Biochemist: The target is an anti-sigma factor antagonist from Pseudomonadota: MMQVDVRDDAGIVLIEPTGDIDGKTAPDFQDQVLVRVQPGARIVLNLARVPFMSSAGLRSMLLIYREAKSRGAKVVLAQVNKDIRGSMSATGFLSFFVVCDSVQDGMREAGG

The starting antibody Fv, with each chain numbered sequentially, is: VH: EVKLQESGPSLVKPSQTLSLTCSVTGDSDPDSAWSWIRQFPGNRLEYMGFVDSSGRTYYNPSLKSRISITRDTSKNQYYLDLNSVTTEDTAVYYCANDGSAYWGQGTTVTVSS VL: DIELTQSPATLSVTPGNSVSISCRASQSLSGSGLGALLFWYQQKSHESPRLLIKYVDILESGIPSRFSGSGSGTDFTLSINSVETEDLAVYFCQQAEDFTFTFGGGTKLEIK

Co-folded model of the target and the binder:
């Protein structure tokens, strides 16, 4: 089971997973995020404690993107490390999300 | 908008090293990955590899003993070196960014004696 | 490596009619119906390839809605509804599973 911390702050849901998102953990990660992707939801997904994301993790992120788009929710990423950003860029995935350098910037973007 | 421009020699002799430069202008993400892709006569495309901002590379296994992709962030330039070329390396070479959403115009390289 | 086989190699169509181009992978690309790392490109004569579709069915910004993608597993399709004369091009599929990037052989669309 992957540790995922969730809190609400001023109408914005902050989601903070810990650990690698790979073939073993991606299903649990995605399920914990998707329950929060409600109509009109504003979400910051803080990846500061995620060192690695595999192709399975990217597929989970794609599902999250599709669900958020379908329900009019907004998902902003924060603190994505350079290795994950490189993987996202190489596969054309980076443009699906707004990526912020800090949680504070992510909160402003999601609330905006 | 991002603009990519390939440059380098148009003619290279067999057994030599092909060296190409991709120069990038415009609003590029410095944390992007930069790819090289080539197109052979007859239209076949081959993904060659990428380099990211941390210097991590991926190389197509068919090329891995001969290829090097590097970057110079101060110049916003990305480099392809392909060693020990043969006539089978004759192709149009493209650089690309962001899952190949942005492509350069391509540069034609002929390998011939 | 995953091989991509496109068919037909050449397709001739009258403007206004619809066409489909097939891309078959040598092994399964999908997670469970969420979309694979499967892309479609258009290349007109003397031009660089142009990205049309990401992740099976997500239309790239600026691409006309007459283009669409579908498929899963090993079978993927690019569809062009009501072909226009400007659609004369070679079309390529490409996959990026686990950073194993390969292209299909291309399908030439000719306009009658």
């Amino acid at each position: 089971m992957m540790q995922v911390d969730v809190r609400d702050d001023a109408g914005i849901v902050l989601i903070e997973p810990t650990g690698d998102i790979d073939g073993k953990t991606a299903p649990d990660f995605q399920d914990q995020v998707l329950v929060r992707v409600q109509p009109g939801a504003r979400i910051v997904l803080n990846l500061a404690r995620v060192p690695f994301m595999s192709s399975a993790g990217l597929r989970s992120m794609l599902l999250i993107y599709r669900e958020a788009k379908s329900r009019g929710a907004k998902v902003v990423l924060a603190q994505v490390n350079k290795d994950i950003r490189g993987s996202m860029s190489a596969t054309g995935f980076l443009s699906f999300f707004v990526v912020c350098d800090s949680v504070q910037d992510g909160m402003r973007e999601a609330g905006g | 908008e991002v603009k990519l421009q390939e440059s380098g020699p148009s003619l290279v002799k067999p057994s030599q090293t092909l060296s190409l430069t991709c120069s990038v202008t415009g609003d590029s993400d410095p944390d992007s990955a930069w790819s090289w892709i080539r197109q052979f006569p007859g239209n076949r495309l081959e993904y060659m590899g990428f380099v990211d901002s941390s210097g991590r590379t991926y190389y197509n296994p068919s090329l891995k003993s001969r290829i090097s992709i590097t970057r110079d962030t101060s110049k916003n330039q990305y480099y392809l070196d392909l060693n020990s070329v043969t006539t089978e390396d004759t192709a149009v070479y493209y650089c690309a960014n962001d899952g190949s959403a942005y492509w350069g115009q391509g540069t034609t390289v002929t390998v011939s004696s | 490596d995953i091989e991509l086989t496109q068919s037909p190699a050449t397709l001739s169509v009258t403007p206004g009619n619809s066409v489909s181009i097939s891309c078959r992978a040598s092994q399964s690309l999908s997670g469970s119906g969420l979309g694979a790392l499967l892309f479609w490109y258009q290349q007109k004569s003397h031009e660089s390839p142009r990205l049309l579709i990401k992740y099976v069915d997500i239309l790239e910004s600026g691409i006309p809605s007459r283009f669409s993608g579908s498929g899963s597993g090993t079978d993927f399709t690019l569809s062009i509804n009501s072909v226009e004369t400007e659609d004369l091009a070679v079309y390529f599929c490409q996959q990026a599973e686990d950073f194993t990037f390969t292209f299909g052989g291309g399908t030439k669309l000719e306009i009658k």

Structural biologist: All structures and outcomes here are computed predictions, with no binding measurements behind them.

Biochemist: What does heavy-chain R56->K do in the first round?

Structural biologist: This CDR-H2 arginine hydrogen-bonds to target S87 and the backbone of D83. The prediction is essentially unchanged. Lysine makes both bonds, so either long, positive side chain seems to serve. The baseline, our best design so far, keeps arginine.

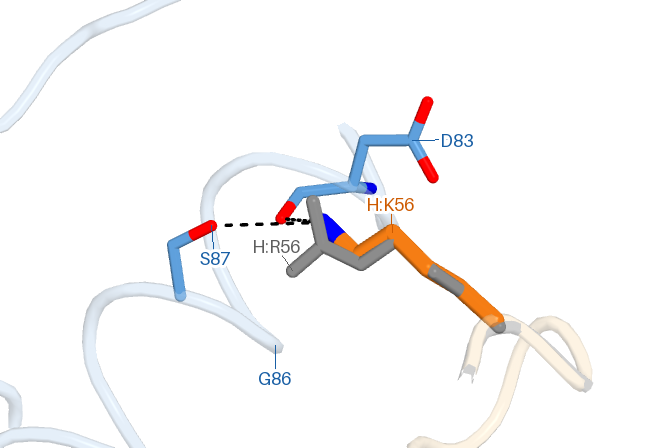
Heavy-chain R56->K beside target D83, G86 and S87, with the old side chain gray, the new one orange and the target blue. The close-ups each come from a single predicted structure, whose polar contacts are dashed; the text goes by what most predictions agree on, which may be fewer bonds.

Biochemist: And heavy-chain S53->A, in the same loop?

Structural biologist: The serine only grazes target K82. The variant comes out level in silico and is set aside. Alanine grazes K82 too, suggesting the hydroxyl contributes little.

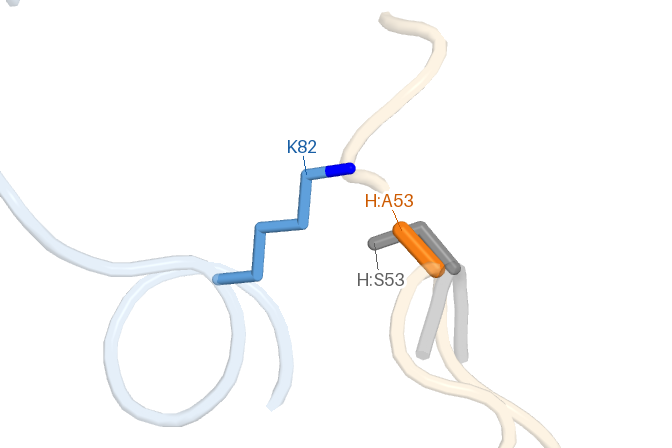
Heavy-chain S53->A near target K82.

Biochemist: What about heavy-chain G99->R/light-chain F99->Y?

Structural biologist: The CDR-H3 glycine makes a backbone-to-backbone hydrogen bond with target S89, while the CDR-L3 phenylalanine rests against target S87 and T91. The pair brings a large predicted loss. No reliable pose emerges, so crowding by the arginine or an awkwardly buried tyrosine hydroxyl remain guesses.

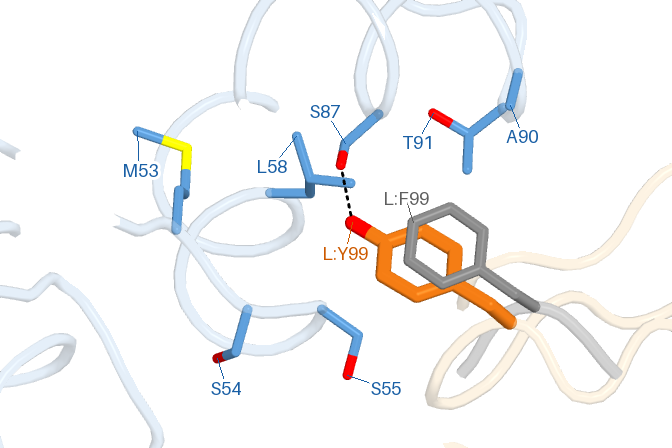
Light-chain F99->Y among target M53, S54, S55, L58, S87, A90 and T91.

Biochemist: How does heavy-chain D31->N/light-chain K54->Q fare?

Structural biologist: D31, in CDR-H1, forms a salt bridge with target R85. The framework lysine hydrogen-bonds to target S95 and the G92 backbone, and leans on F96. This variant underperforms in silico. Its placement is uncertain; both mutations remove a charge, and either could be responsible.

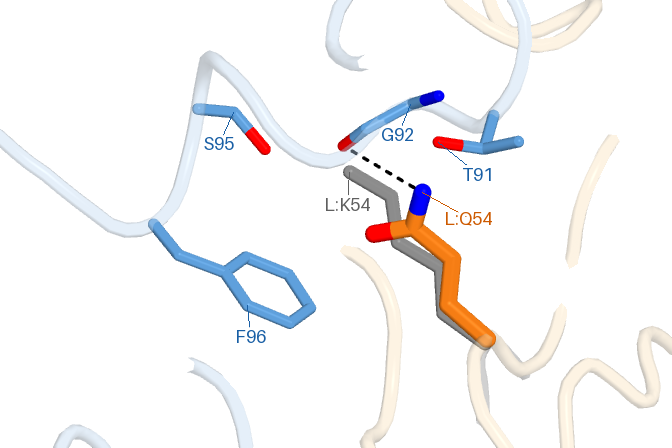
Light-chain K54->Q near target T91, G92, S95 and F96.

Biochemist: Next comes heavy-chain G99->V/light-chain E97->R.

Structural biologist: The glycine has its backbone bond to target S89, and E97, in CDR-L3, pairs with target R59. These mutations are predicted to impair binding severely. Without a trustworthy pose, I can only infer that arginine repels R59 or that valine lacks room. Both replacements of the glycine fare badly, though neither comes alone.

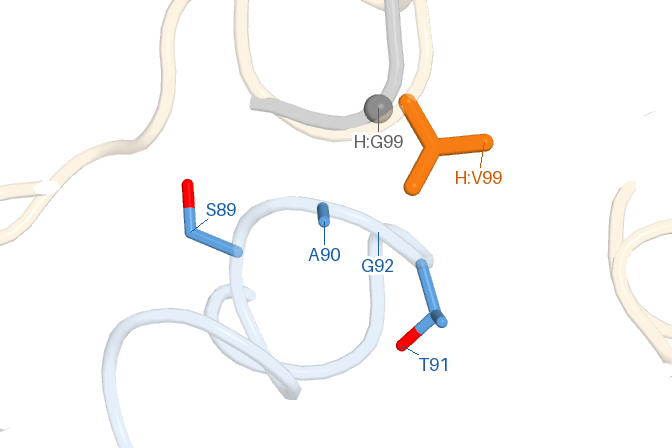
Heavy-chain G99->V beside target S89, A90, T91 and G92.

Biochemist: Does light-chain I58->L change anything?

Structural biologist: This CDR-L2 isoleucine lies against target Y65, R66 and F96. The prediction hardly moves, and isoleucine stays. Leucine gives up Y65 but retains the other two, which seems sufficient for a similarly sized hydrophobic residue.

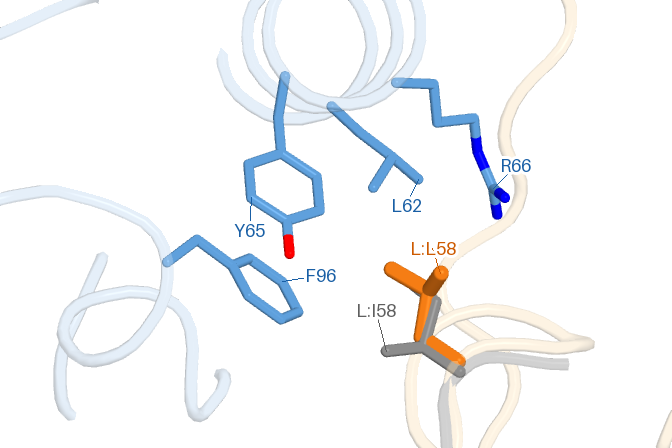
Light-chain I58->L among target L62, Y65, R66 and F96.

Biochemist: And heavy-chain D31->T/light-chain K54->Y?

Structural biologist: These again replace the aspartate paired with target R85 and the lysine reaching target G92, S95 and F96. The design comes out far behind in the prediction. No dependable pose is available. Tyrosine may be too bulky for the lysine's place, but the missing acid could also matter.

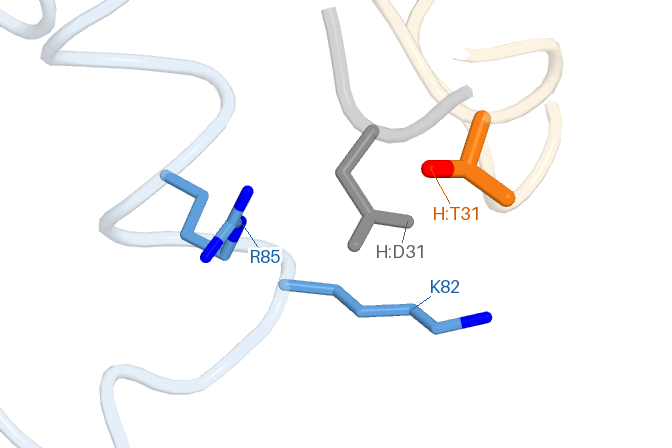
Heavy-chain D31->T near target K82 and R85, with the variant laid onto the earlier design's pose.

Biochemist: What happens with heavy-chain R56->K/light-chain S32->D?

Structural biologist: The arginine bonds to target D83 and S87; the CDR-L1 serine has no consistent target contact. The result is a predicted gain, and both mutations enter the baseline. Lysine retains the bonds and adds a salt bridge to target D83. Light-chain F99 picks up target L58, while heavy-chain S54 trades its D83 bond for contact with target K82. Since lysine alone makes no difference, the aspartate or the combination probably accounts for the gain. D32 has no stable partner here, so the mechanism is unclear.

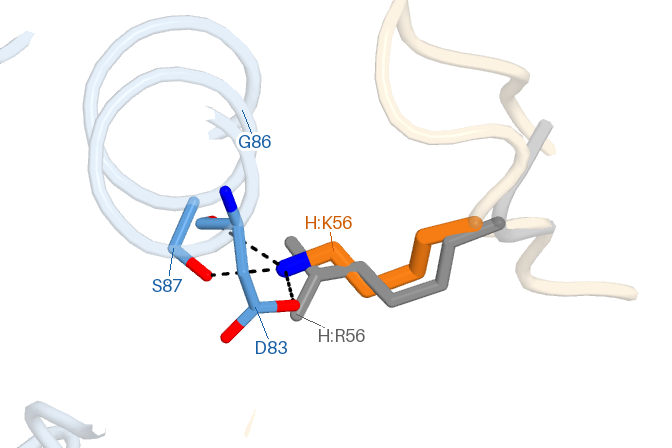
Heavy-chain R56->K beside target D83, G86 and S87.

Biochemist: How about light-chain L37->I?

Structural biologist: This CDR-L1 leucine sits against target R59 and T91. Isoleucine outperforms it in silico and is carried forward. It only brushes target S55 and R59, and light-chain L34 loses contact with target L63. The contacts do not explain the gain; earlier branching might suit the loop's shape.

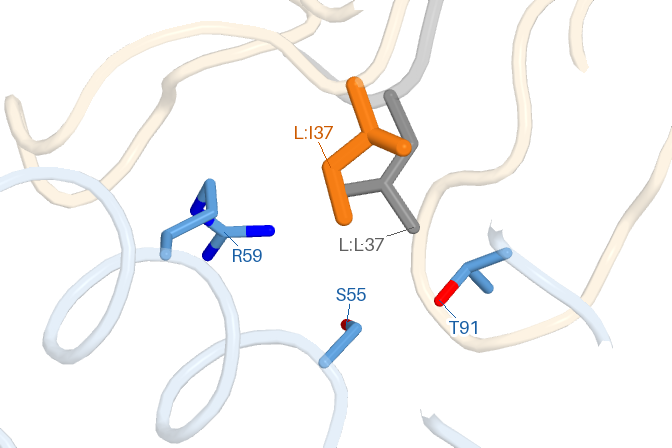
Light-chain L37->I near target S55, R59 and T91.

Biochemist: What does heavy-chain D31->R do?

Structural biologist: The aspartate lies along target R85 and forms a salt bridge with it. Reversing the charge is predicted to impair binding. Arginine finds a new partner in target D101, but also puts positive charge beside R85, apparently a poor exchange. This isolates position 31 and fits the losses with asparagine and threonine.

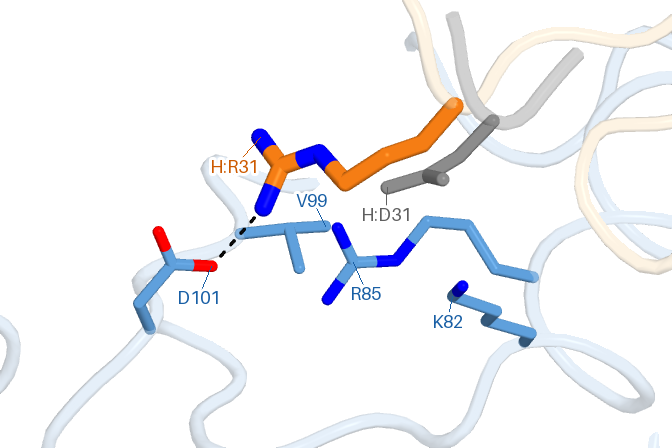
Heavy-chain D31->R near target K82, R85, V99 and D101.

Biochemist: And the light-chain pair I58->T/F99->M?

Structural biologist: Isoleucine covers target Y65, R66 and F96, and phenylalanine covers target L58, S87 and T91. The variant underperforms by a wide margin in silico. Threonine holds no lasting contact, methionine merely skims target S87 and A90, and heavy-chain K56 loses its hydrogen bonds. Weaker packing at two patches is the likely cause, though I cannot divide the blame.

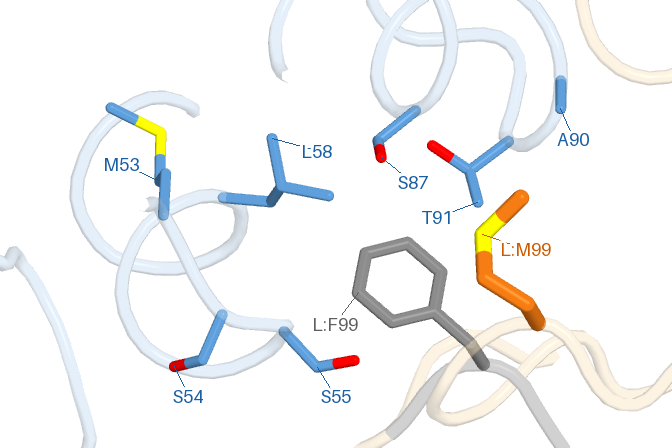
Light-chain F99->M among target M53, S54, S55, L58, S87, A90 and T91.

Biochemist: What follows from heavy-chain D98->H/light-chain Y55->F?

Structural biologist: The CDR-H3 aspartate lightly touches target S89 and G92. The CDR-L2 tyrosine nestles against target L62, F93 and F96, hydrogen-bonds to T91's side chain and backbone, and bonds to R66 through its own backbone. There is a predicted loss. Histidine stays marginal, while phenylalanine keeps the packing but loses the T91 bonds. That points toward the missing hydroxyl, without clearing the histidine.

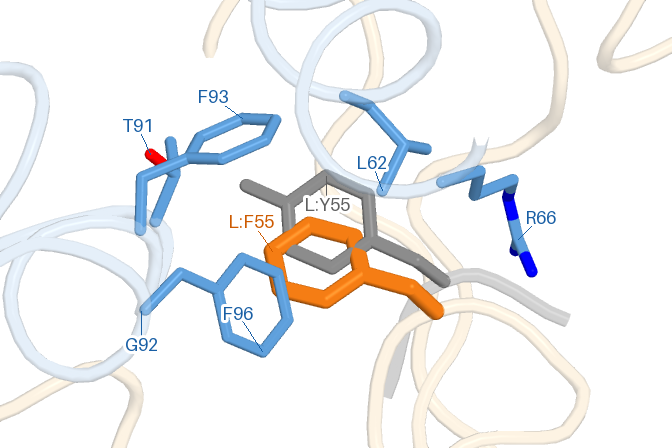
Light-chain Y55->F among target L62, R66, T91, G92, F93 and F96.

Biochemist: Then heavy-chain S54->H?

Structural biologist: This CDR-H2 serine rests on target K82. Histidine comes out behind in the prediction. It still touches K82, but heavy-chain D29, D52 and K56 lose contacts with target R85, G86 and D83, respectively. Despite a new light-chain bond to target R59, the larger ring seems to unsettle the heavy-chain fit.

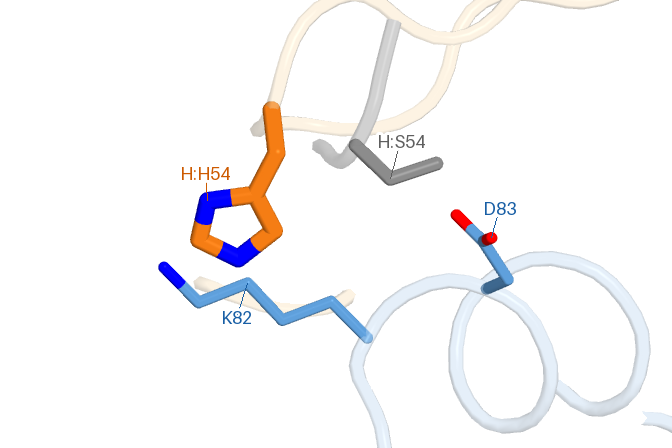
Heavy-chain S54->H beside target K82 and D83.

Biochemist: How does heavy-chain D29->E/light-chain L34->F compare?

Structural biologist: D29, in CDR-H1, forms a salt bridge with target R85, and L34, in CDR-L1, leans on target R59. The pair ties with the baseline in silico and is not kept. Glutamate has no regular partner, while phenylalanine shifts to target Q30 and L63. Either the old contacts are dispensable or the changes offset each other.

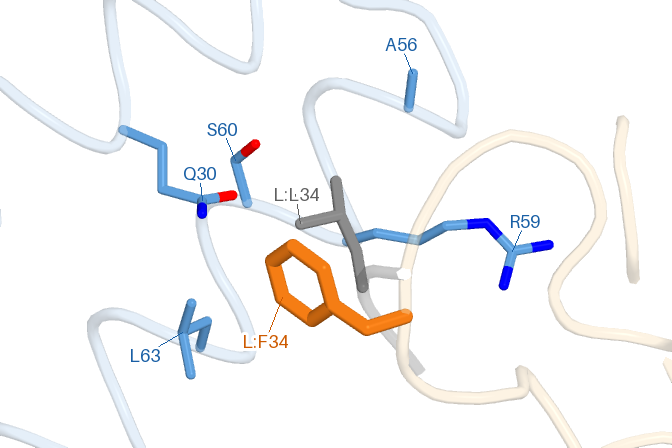
Light-chain L34->F near target Q30, A56, R59, S60 and L63.

Biochemist: What about heavy-chain D52->T/light-chain D32->E?

Structural biologist: D52, in CDR-H2, touches target G86 and sits near the equally negative target D83. In the current baseline, light-chain D32 pairs with target R59. The mutations are predicted to improve binding, and both are kept. Threonine retains G86 without the repulsion, and heavy-chain S54 regains its D83 bond, although K56 loses its salt bridge there. Glutamate moves onto target P27, while the backbones of light-chain L29 and G31 bond to R59. Charge relief and loop repositioning are both plausible contributors.

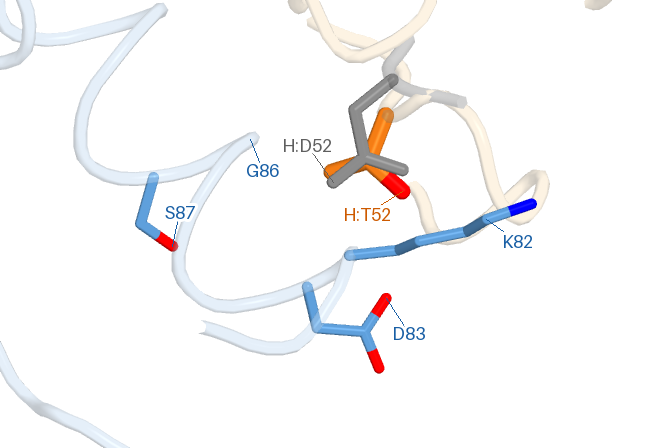
Heavy-chain D52->T near target K82, D83, G86 and S87.

Biochemist: And heavy-chain D29->S/T52->N?

Structural biologist: D29 pairs with target R85, and T52 sits on target G86. Here the predicted loss is large. Serine scarcely reaches R85, asparagine swaps G86 for a hydrogen bond to target D83, and light-chain L29 and G31 lose their bonds to target R59. Since the D29->E variant loses the same salt bridge without a net penalty, the asparagine or the lost negative charge may matter more, but neither is isolated.

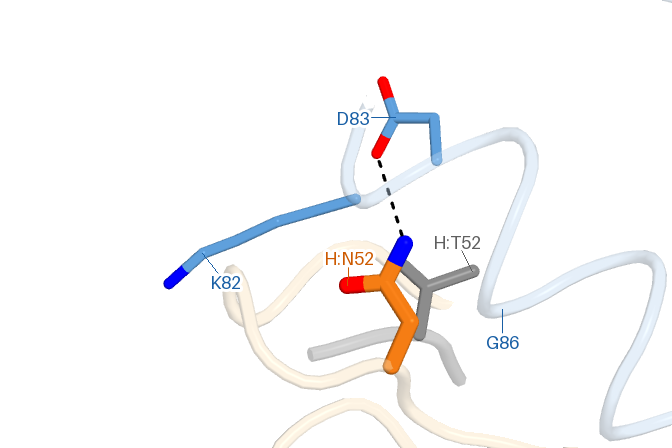
Heavy-chain T52->N near target K82, D83 and G86.

Biochemist: What does light-chain L34->G do?

Structural biologist: The leucine now lies across target A56, R59 and S60. Glycine comes out ahead in the prediction and joins the baseline. Its backbone hydrogen-bonds to target R66 and the backbone of R59. Light-chain E32 also gains a backbone bond to R59, as L29, G31 and G35 lose theirs, and I37 reaches target L58. With phenylalanine also tolerated, simple crowding seems unlikely; glycine's flexibility probably lets the loop settle differently against the helix.

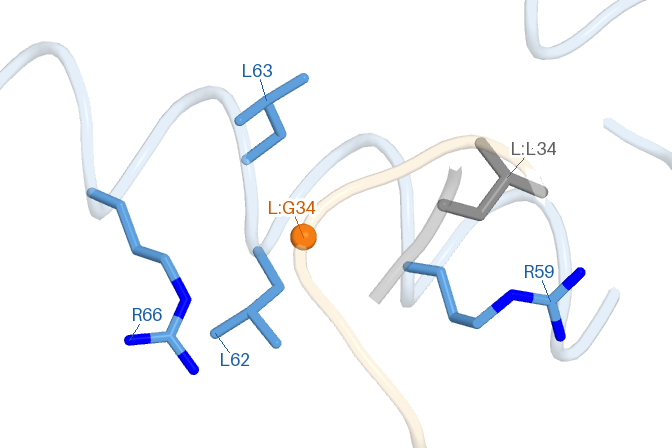
Light-chain L34->G near target R59, L62, L63 and R66, with the old binder laid onto the new pose.

Biochemist: Which design is best overall?

Structural biologist: That one, carrying heavy-chain D52->T/R56->K and light-chain S32->E/L34->G/L37->I. It far outperforms the start in silico, with a confidently modelled interface. Its sequence is: VH: EVKLQESGPSLVKPSQTLSLTCSVTGDSDPDSAWSWIRQFPGNRLEYMGFVTSSGKTYYNPSLKSRISITRDTSKNQYYLDLNSVTTEDTAVYYCANDGSAYWGQGTTVTVSS VL: DIELTQSPATLSVTPGNSVSISCRASQSLSGEGGGAILFWYQQKSHESPRLLIKYVDILESGIPSRFSGSGSGTDFTLSINSVETEDLAVYFCQQAEDFTFTFGGGTKLEIK

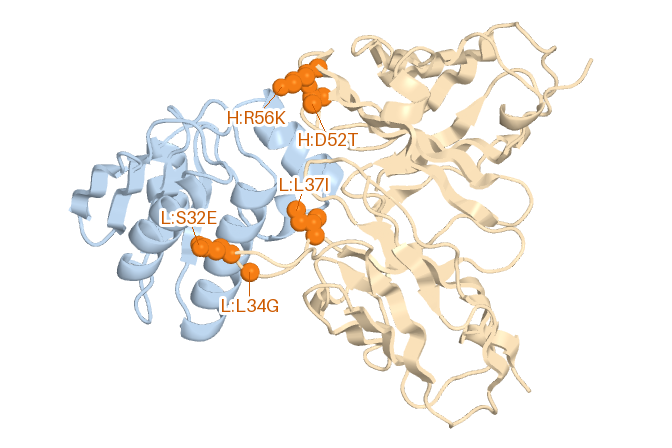
The final complex, with the target pale blue, the binder pale orange and side chains that differ from the start as orange spheres.

Biochemist: So what does this target want from a binder?

Structural biologist: The predictions favor hydrophobic packing bordered by hydrogen bonds and complementary charges. On the light chain, that means tyrosine at 55 for target L62, T91, F93 and F96, isoleucine or leucine at 58, and phenylalanine at 99 against target L58, S87 and T91. Light-chain K54 reaches target G92 and S95, while the acids D57 and E97 meet target R66 and R59. Much of that rests on modelled contacts and paired mutations. Single mutations support glycine at 34 and isoleucine at 37 in CDR-L1, where an acid at 32 also features in improved designs.

On the heavy chain, the predictions favor aspartate at 31 beside target R85, and compact, uncharged threonine and serine at 52 and 54 near target D83. Lysine or arginine serves at 56, and glycine at 99 supplies a backbone bond to target S89. They argue against positive charge facing the target's arginines and bulk at heavy-chain 54. More tentatively, avoid enlarging heavy-chain G99, replacing light-chain K54, removing the light-chain Y55 hydroxyl or thinning the packing at light-chain 58 and 99.